# A minibinder against an Armatimonadota macro domain

The target is a macro domain-containing protein from an Armatimonadota bacterium, and the sequence used may be just one domain of it.

Target sequence: MLFGFSPKPVLRERVGQCTVELYHVLYLRSLRADALILLSNRLLWMGARVSKRVRDEAGDMVEDEARRYAPLPPGEAIHTGGGMLRVRYIVHANPLDEQLIATPELLAAALDSAIKRCEELGARRVIFPDFTDQLVGWNPEECAHAILEAIQRNEGRLQSALIACWDKAHLEGYQHVLARRR

The site is built mostly from target loops, around S40 to R49, P95 to I101 and L135 to V136. Helices contribute Q134 and a charged patch of R55, D60, E63, D64 and R67.

The starting binder, 72 residues long: MSKERLEKMKRDREKIARDLSNGSVSLKEVRKRLEKYFEEYPIFHDVSDRSTEEDLKEVLRLLKARIRRLSR

This is the structural model for those sequences.
Amino acid sequence: MLFGFSPKPVLRERVGQCTVELYHVLYLRSLRADALILLSNRLLWMGARVSKRVRDEAGDMVEDEARRYAPLPPGEAIHTGGGMLRVRYIVHANPLDEQLIATPELLAAALDSAIKRCEELGARRVIFPDFTDQLVGWNPEECAHAILEAIQRNEGRLQSALIACWDKAHLEGYQHVLARRR
Amino acid sequence: MSKERLEKMKRDREKIARDLSNGSVSLKEVRKRLEKYFEEYPIFHDVSDRSTEEDLKEVLRLLKARIRRLSR
Repeated sequence: MLFGFSPKPVLRERVGQCTVELYHVLYLRSLRADALILLSNRLLWMGARVSKRVRDEAGDMVEDEARRYAPLPPGEAIHTGGGMLRVRYIVHANPLDEQLIATPELLAAALDSAIKRCEELGARRVIFPDFTDQLVGWNPEECAHAILEAIQRNEGRLQSALIACWDKAHLEGYQHVLARRR
Repeated sequence: MSKERLEKMKRDREKIARDLSNGSVSLKEVRKRLEKYFEEYPIFHDVSDRSTEEDLKEVLRLLKARIRRLSR
């Protein structure tokens, strides 16, 4: 392609030292970053919802690599290469207990583990895919709060966070939270 | 969730678990049934078209634990 282009963020906000951008995307590969944080599961299979979208774009080799670390205990994270996505790494974090429930505490622990892993890898620009449809009982505003709180708890570890949404209704929930920060 | 729906959720899981353990259906068919199960009962879905028999047994064990919690 003779000319490069990047999608424009719907919103850009500073959260402490981190610049947070919100994107409405068709494909994750339209974004470039150091890493992508993927909420995963104990078995590290990428067979549904956001995980399947990631595997479809990044390639099966990412799932193959991740599987070597199974089982992934609740709240913990591992990393793989980024496959065909425009990231160096995918960081896979497990927010689920042994009853397949993502409590607020476990989600926070998983996000903390993932962000700390990103910093250890030198990954300062990180994609957060919208995980609303992935975790049963969570709405987009709750997901937005969870991400922002994780960035704040980990002040200084990330330089940029790119929140990627496919669903426009979910995007509006993220936008509402980001625009009304306190 | 209604009591009737919870009982159906339990029976559906038990049938998949029995068919896996006695070998009456292929692993490919077990994976398909679990995919439909997660569509019917919107719980986090963590099987893959590449899941092993051991993985499928672990998923069914986790579902049993979840049903016990919902049954309280």

It meets the site with the loop running from I43 to R50 and with its third helix. Each trial mutates the running best and is compared with it. All structures and outcomes here come from computational prediction of the interface, not from experiment.

## Trial 1: D49L/R66S

D49L/R66S gives a much lower predicted affinity, and the starting design stays. Binder D49, in the loop, pairs with target R55, while R66 in helix 3 lies against target Q99 and hydrogen-bonds to its backbone. Leucine has no charge and serine little reach, so either loss could matter. The variant cannot be placed reliably, leaving no new contacts to inspect.

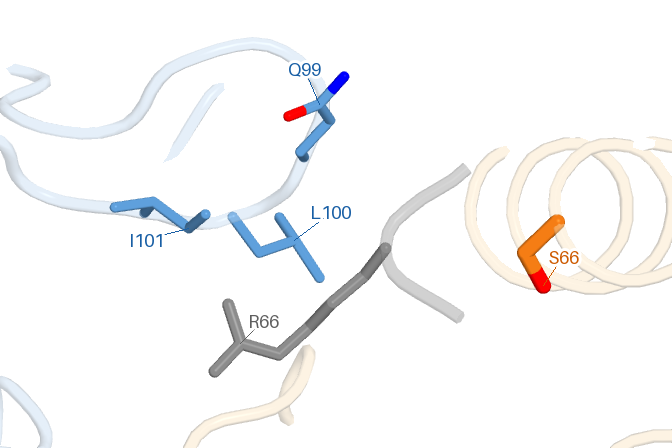
R66S overlaid on the earlier pose near target Q99, L100 and I101, with the old side chain gray, the new one orange and target residues blue. Each close-up shows one of several predicted models, with close polar atoms joined by dashes; the discussion ignores those that don't recur across predictions.

## Trial 2: V47Q/A65D/R69H

Predicted affinity falls steeply with V47Q/A65D/R69H, and again the pose is uncertain. Binder V47 only grazes target G47, as A65 does target E98 and Q99. R69 in helix 3 does more, forming a salt bridge with target D97, hydrogen-bonding to Q99 and touching I101. Histidine probably cannot keep that bridge, and an aspartate near target E98 may add repulsion.

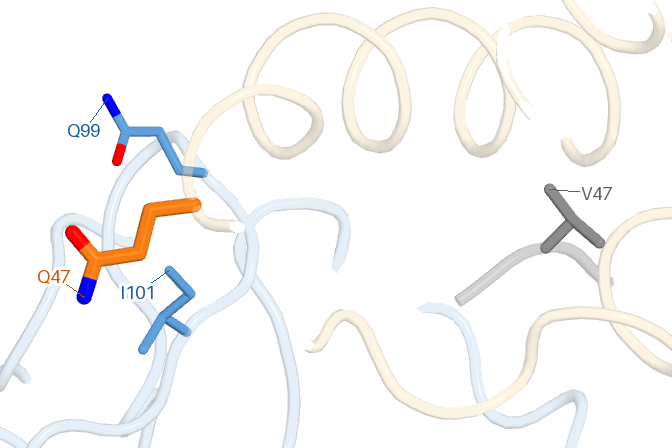
V47Q overlaid on the earlier pose, with target Q99 and I101 drawn.

## Trial 3: E58Y

E58Y lowers predicted affinity. In helix 3, binder E58 forms a salt bridge with target R42 and rests on L43. Tyrosine hydrogen-bonds to R42 and packs against both. Binder R66 also reaches target I101, and binder R61 no longer sits near the like charge of R42. The lost ion pair may outweigh these gains in this design, which keeps its glutamate.

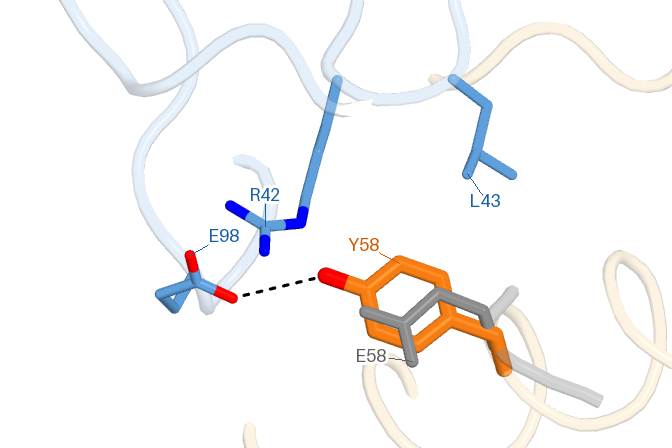
E58Y with target R42, L43 and E98.

## Trial 4: F44Y/V47H

The loop pair F44Y/V47H also comes out lower in predicted affinity. Binder F44 sits among target N41, L96 and Q134. Tyrosine keeps these neighbors and adds hydrogen bonds to N41, Q134 and the S40 backbone, while binder H47 bonds backbone to backbone with target G47. Binder D46 gains contacts too, though R66 loses its bond to the target Q99 backbone. The added hydrogen bonds may not repay the cost of taking polar groups out of water.

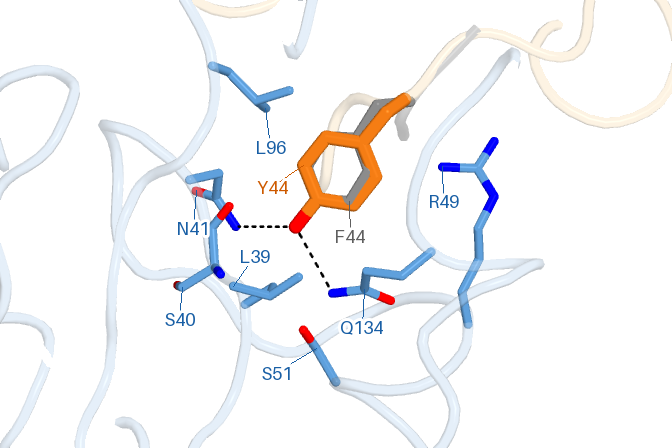
F44Y among target L39, S40, N41, L96 and Q134.

## Trial 5: D55W/A65Y

With D55W/A65Y, predicted affinity is far lower. Binder D55 in helix 3 hydrogen-bonds to target W45 and pairs with R67, whereas A65 merely brushes target E98 and Q99. Tryptophan gives up the charge, and both rings need much more room. Either could be responsible, since no dependable pose emerges.

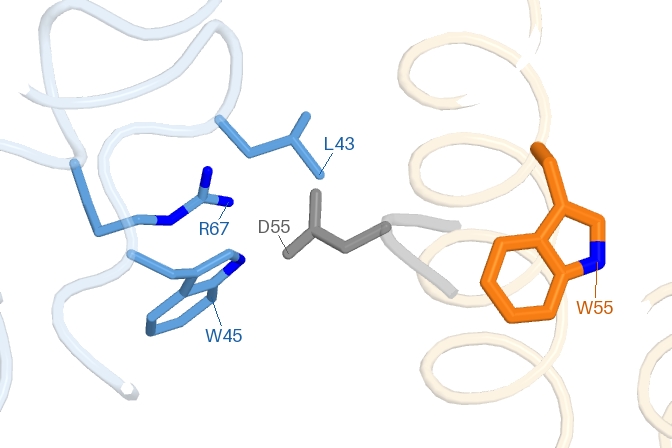
D55W overlaid on the earlier pose beside target L43, W45 and R67.

## Trial 6: F44I/D49W/T52Q

F44I/D49W/T52Q sharply lowers predicted affinity and leaves the binding mode unresolved. These loop mutations remove the ring lying against target L96 and Q134, remove the acid paired with target R55, and enlarge a residue at the edge of target W45. Binder D49 has now been replaced in two poor variants, which suggests its charge matters, though neither isolates it.

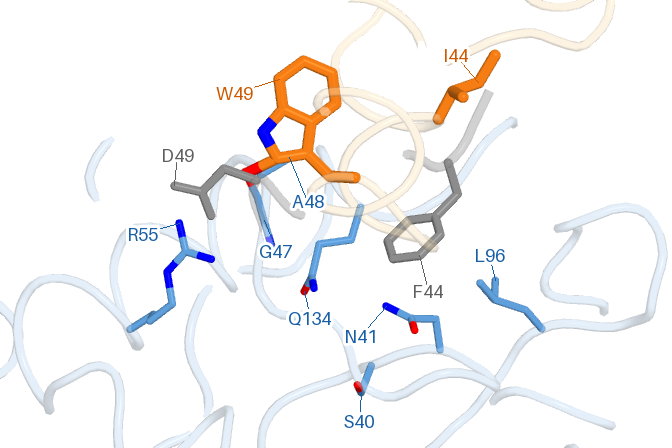
F44I and D49W with target N41, R55, L96 and Q134.

## Trial 7: H45D/L62V

Predicted affinity is lower for H45D/L62V. Binder H45 lies against target A48, while the aspartate touches L100 instead. In helix 3, L62 covers target E98 and L100, and the shorter valine meets Q99 and L100. Placing a charge by a leucine and trimming a hydrophobic side chain could both cost something, despite a new bond from the binder F38 backbone to target R49. The starting design remains the running best.

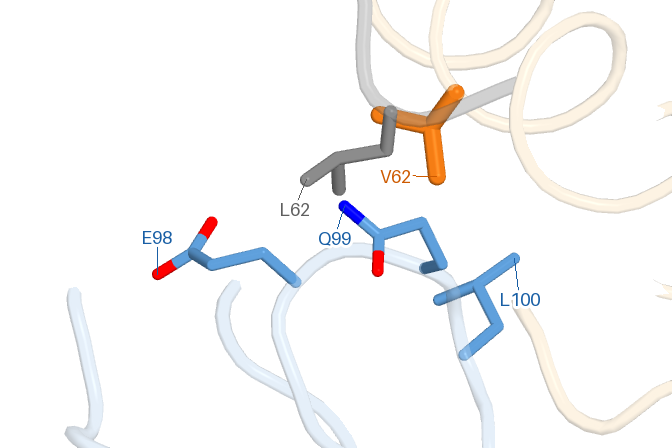
L62V beside target E98, Q99 and L100.

## Trial 8: P42G/D46A/V47I

P42G/D46A/V47I raises predicted affinity and becomes the running best. Binder G42 skims target V136 as the proline did, and A46 keeps the aspartate's contact with target N41. The gains are in the main chain: binder I47 bonds to the backbone of target G47, and the binder H45 backbone bonds to target N41, although binder L62 leaves target E98.

A more flexible loop with one less charge may settle better, but no single mutation can take the credit. H47 made the same backbone bond in trial 4, so that bond alone guarantees nothing.

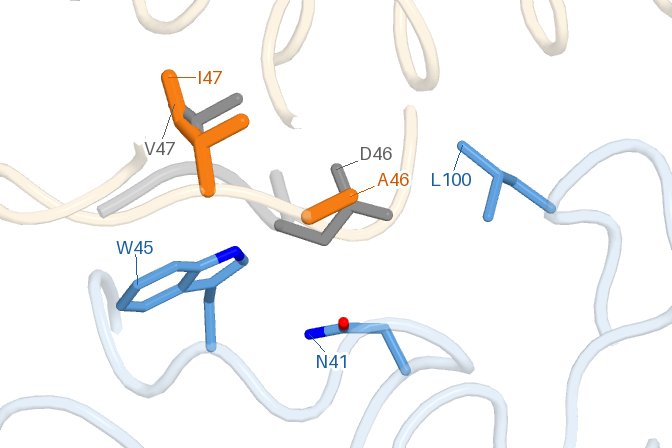
D46A and V47I with target N41, W45 and L100.

## Trial 9: G42V/R50K/R69N

A large drop in predicted affinity follows G42V/R50K/R69N. Binder R50 lies on target W45, bonds to the D60 backbone and bridges to E63 and D64. Lysine keeps only W45 and D64, probably because it lacks arginine's broad hydrogen-bonding head. Binder N69 holds target Q99 but loses D97 and I101. V42 does pack against target V136, yet the loop loses its H45 backbone bond to target N41 and its F44 contact with target L39.

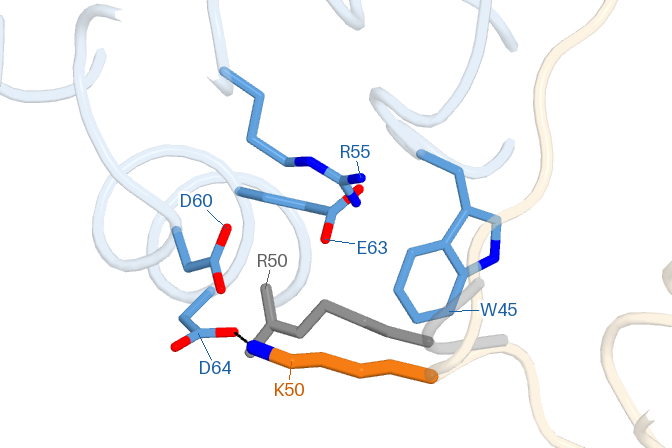
R50K with target W45, R55, D60, E63 and D64.

## Trial 10: F44Y

On its own, F44Y makes predicted affinity much lower. In the running best, binder F44 nestles among target L39, S40, N41, L96, Q134 and L135. Tyrosine retains only L96 and Q134, hydrogen-bonding to the latter. The bonds from binder H45 to target N41 and from binder S48 to target E63 also go. The pocket seems unable to take a hydroxyl without disturbing the loop.

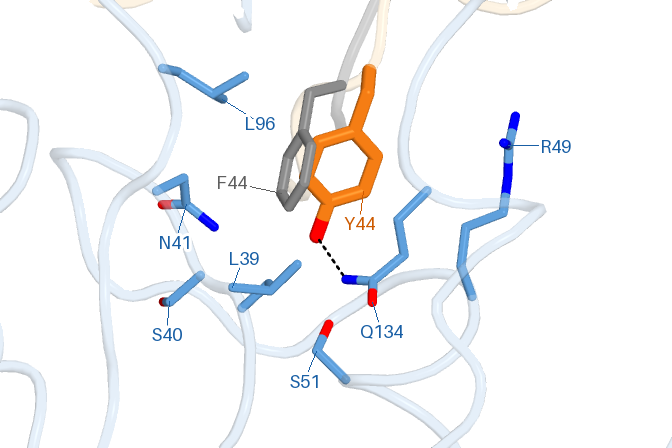
F44Y with target L39, S40, N41, L96 and Q134.

## Trial 11: F44Y/E58R/L62T

F44Y/E58R/L62T yields a lower predicted affinity. Binder Y44 hydrogen-bonds to target N41 and Q134 but misses L39 and S40, and the loop again loses its H45 backbone bond. Binder R58 turns the salt bridge with target R42 into a meeting of like charges, while T62 offers target L100 less hydrophobic surface. All are plausible costs, though the drop is smaller than with F44Y alone, which the contacts do not explain.

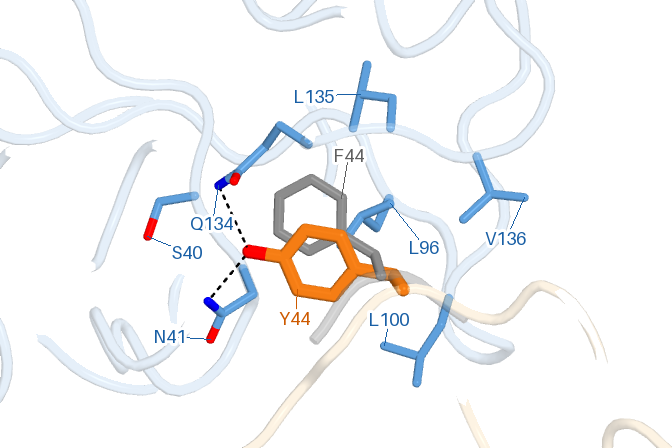
F44Y near target S40, N41, L96, Q134 and L135.

## Trial 12: S48R

Predicted affinity is far lower with S48R, and no trustworthy pose remains. The binder's loop serine tucks against target W45 and hydrogen-bonds to R55 and E63. Arginine is probably too large here, and it would bring a positive charge close to target R55 and binder R50.

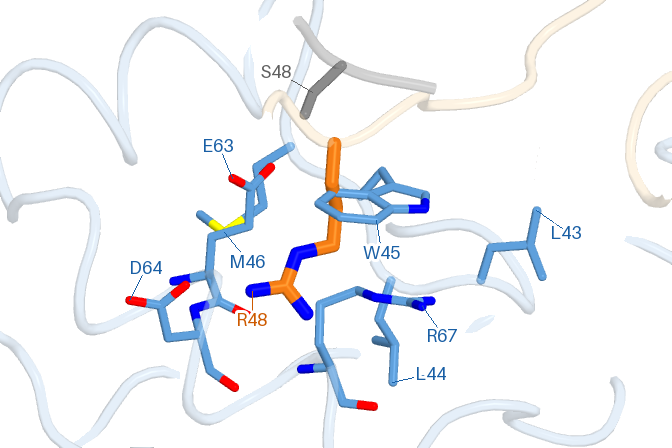
S48R overlaid on the earlier pose near target W45, E63, D64 and R67.

## Trial 13: E58Y

This time E58Y gives a higher predicted affinity, and it is carried forward. Tyrosine again replaces the salt bridge to target R42 with a hydrogen bond and packs against R42 and L43. Here the glutamate was not touching L43, so that contact is a gain, as it was not in trial 3. The trade of charge for packing seems to depend on the remodeled loop, since the tyrosine's own contacts are alike in both trials.

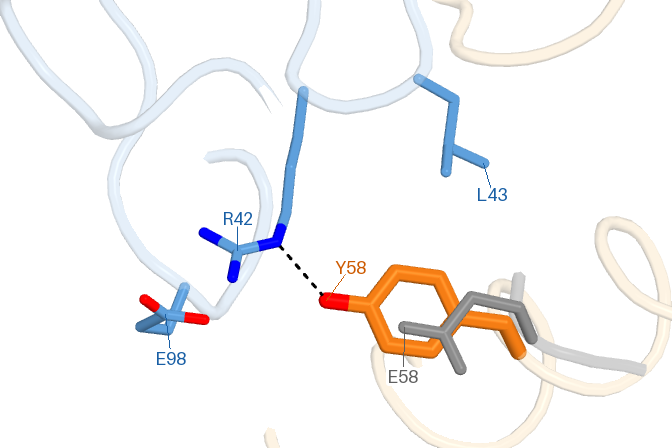
E58Y beside target R42, L43 and E98.

## Trial 14: E35F/A65S

E35F/A65S raises predicted affinity, giving a new running best. Binder E35 in helix 2 has no lasting contact, whereas phenylalanine lies against target G47, where the absent side chain leaves backbone open to a flat ring. Binder S65 turns a glancing touch on target Q99 into a hydrogen bond. Elsewhere, binder F44 reaches target P95 and Y58 bonds to target E98, while D55 loses packing against target W45. Either mutation, or both, may supply the gain.

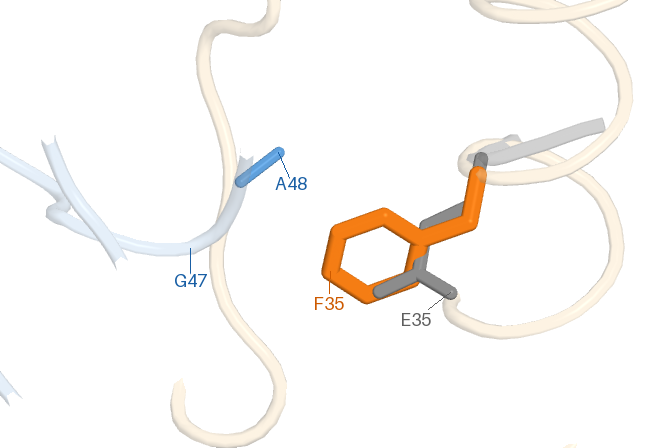
E35F with target G47 and A48.

## Trial 15: E39Y/G42M

With E39Y/G42M, predicted affinity drops a long way, so neither is kept. Binder E39 in helix 2 forms a salt bridge with target R49, which tyrosine only leans on. Methionine makes no more of target V136 than glycine did, and binder Y58 loses its bond to target E98. The lost ion pair or a less flexible loop could account for the fall.

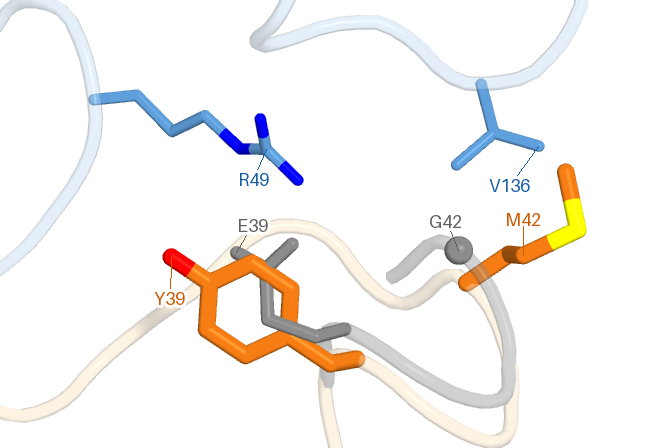
E39Y and G42M with target R49 and V136.

## What the target wants

The best design overall is that of trial 14, carrying E35F/P42G/D46A/V47I/E58Y/A65S. Its interface is confidently modeled, and its predicted affinity is much higher than the starting design's.

Final sequence: MSKERLEKMKRDREKIARDLSNGSVSLKEVRKRLFKYFEEYGIFHAISDRSTEEDLKYVLRLLKSRIRRLSR

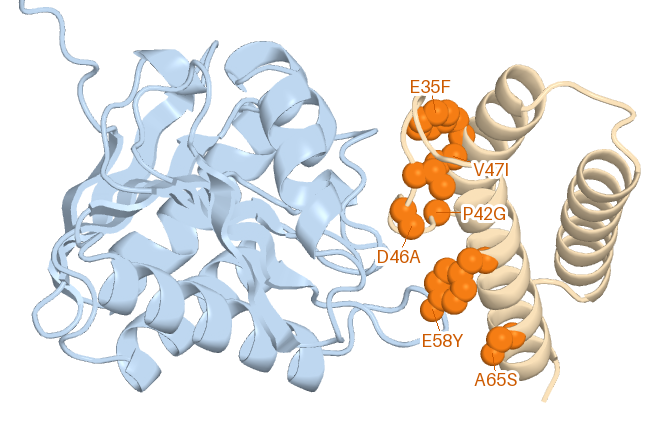
The final complex, target pale blue and binder pale orange, with the side chains that differ from the start as orange spheres.

The predictions favor a binder loop with phenylalanine at 44, in the pocket by target L39, L96 and L135, and a small serine at 48 against target W45. Single mutations support both, arguing against tyrosine at 44 and arginine at 48. The favored loop also has G42, A46 and I47, tested as a group, and bonds through its backbone to target G47.

Around this core, the predictions favor matched charges: binder E39, D49 and D55 facing target R49, R55 and R67, binder R50 facing target E63 and D64, and binder R69 facing target D97. Every variant replacing one of these fares much worse, though always alongside other mutations.

On the helices, the favored design has leucine at 62 against target L100, arginine at 66 along target Q99, and the jointly introduced F35 and S65. Tyrosine at 58, over target R42 and L43, helps only with the remodeled loop. The predictions discourage crowding the loop, shortening the arginines, and assuming that added hydrogen bonds will make up for lost fit.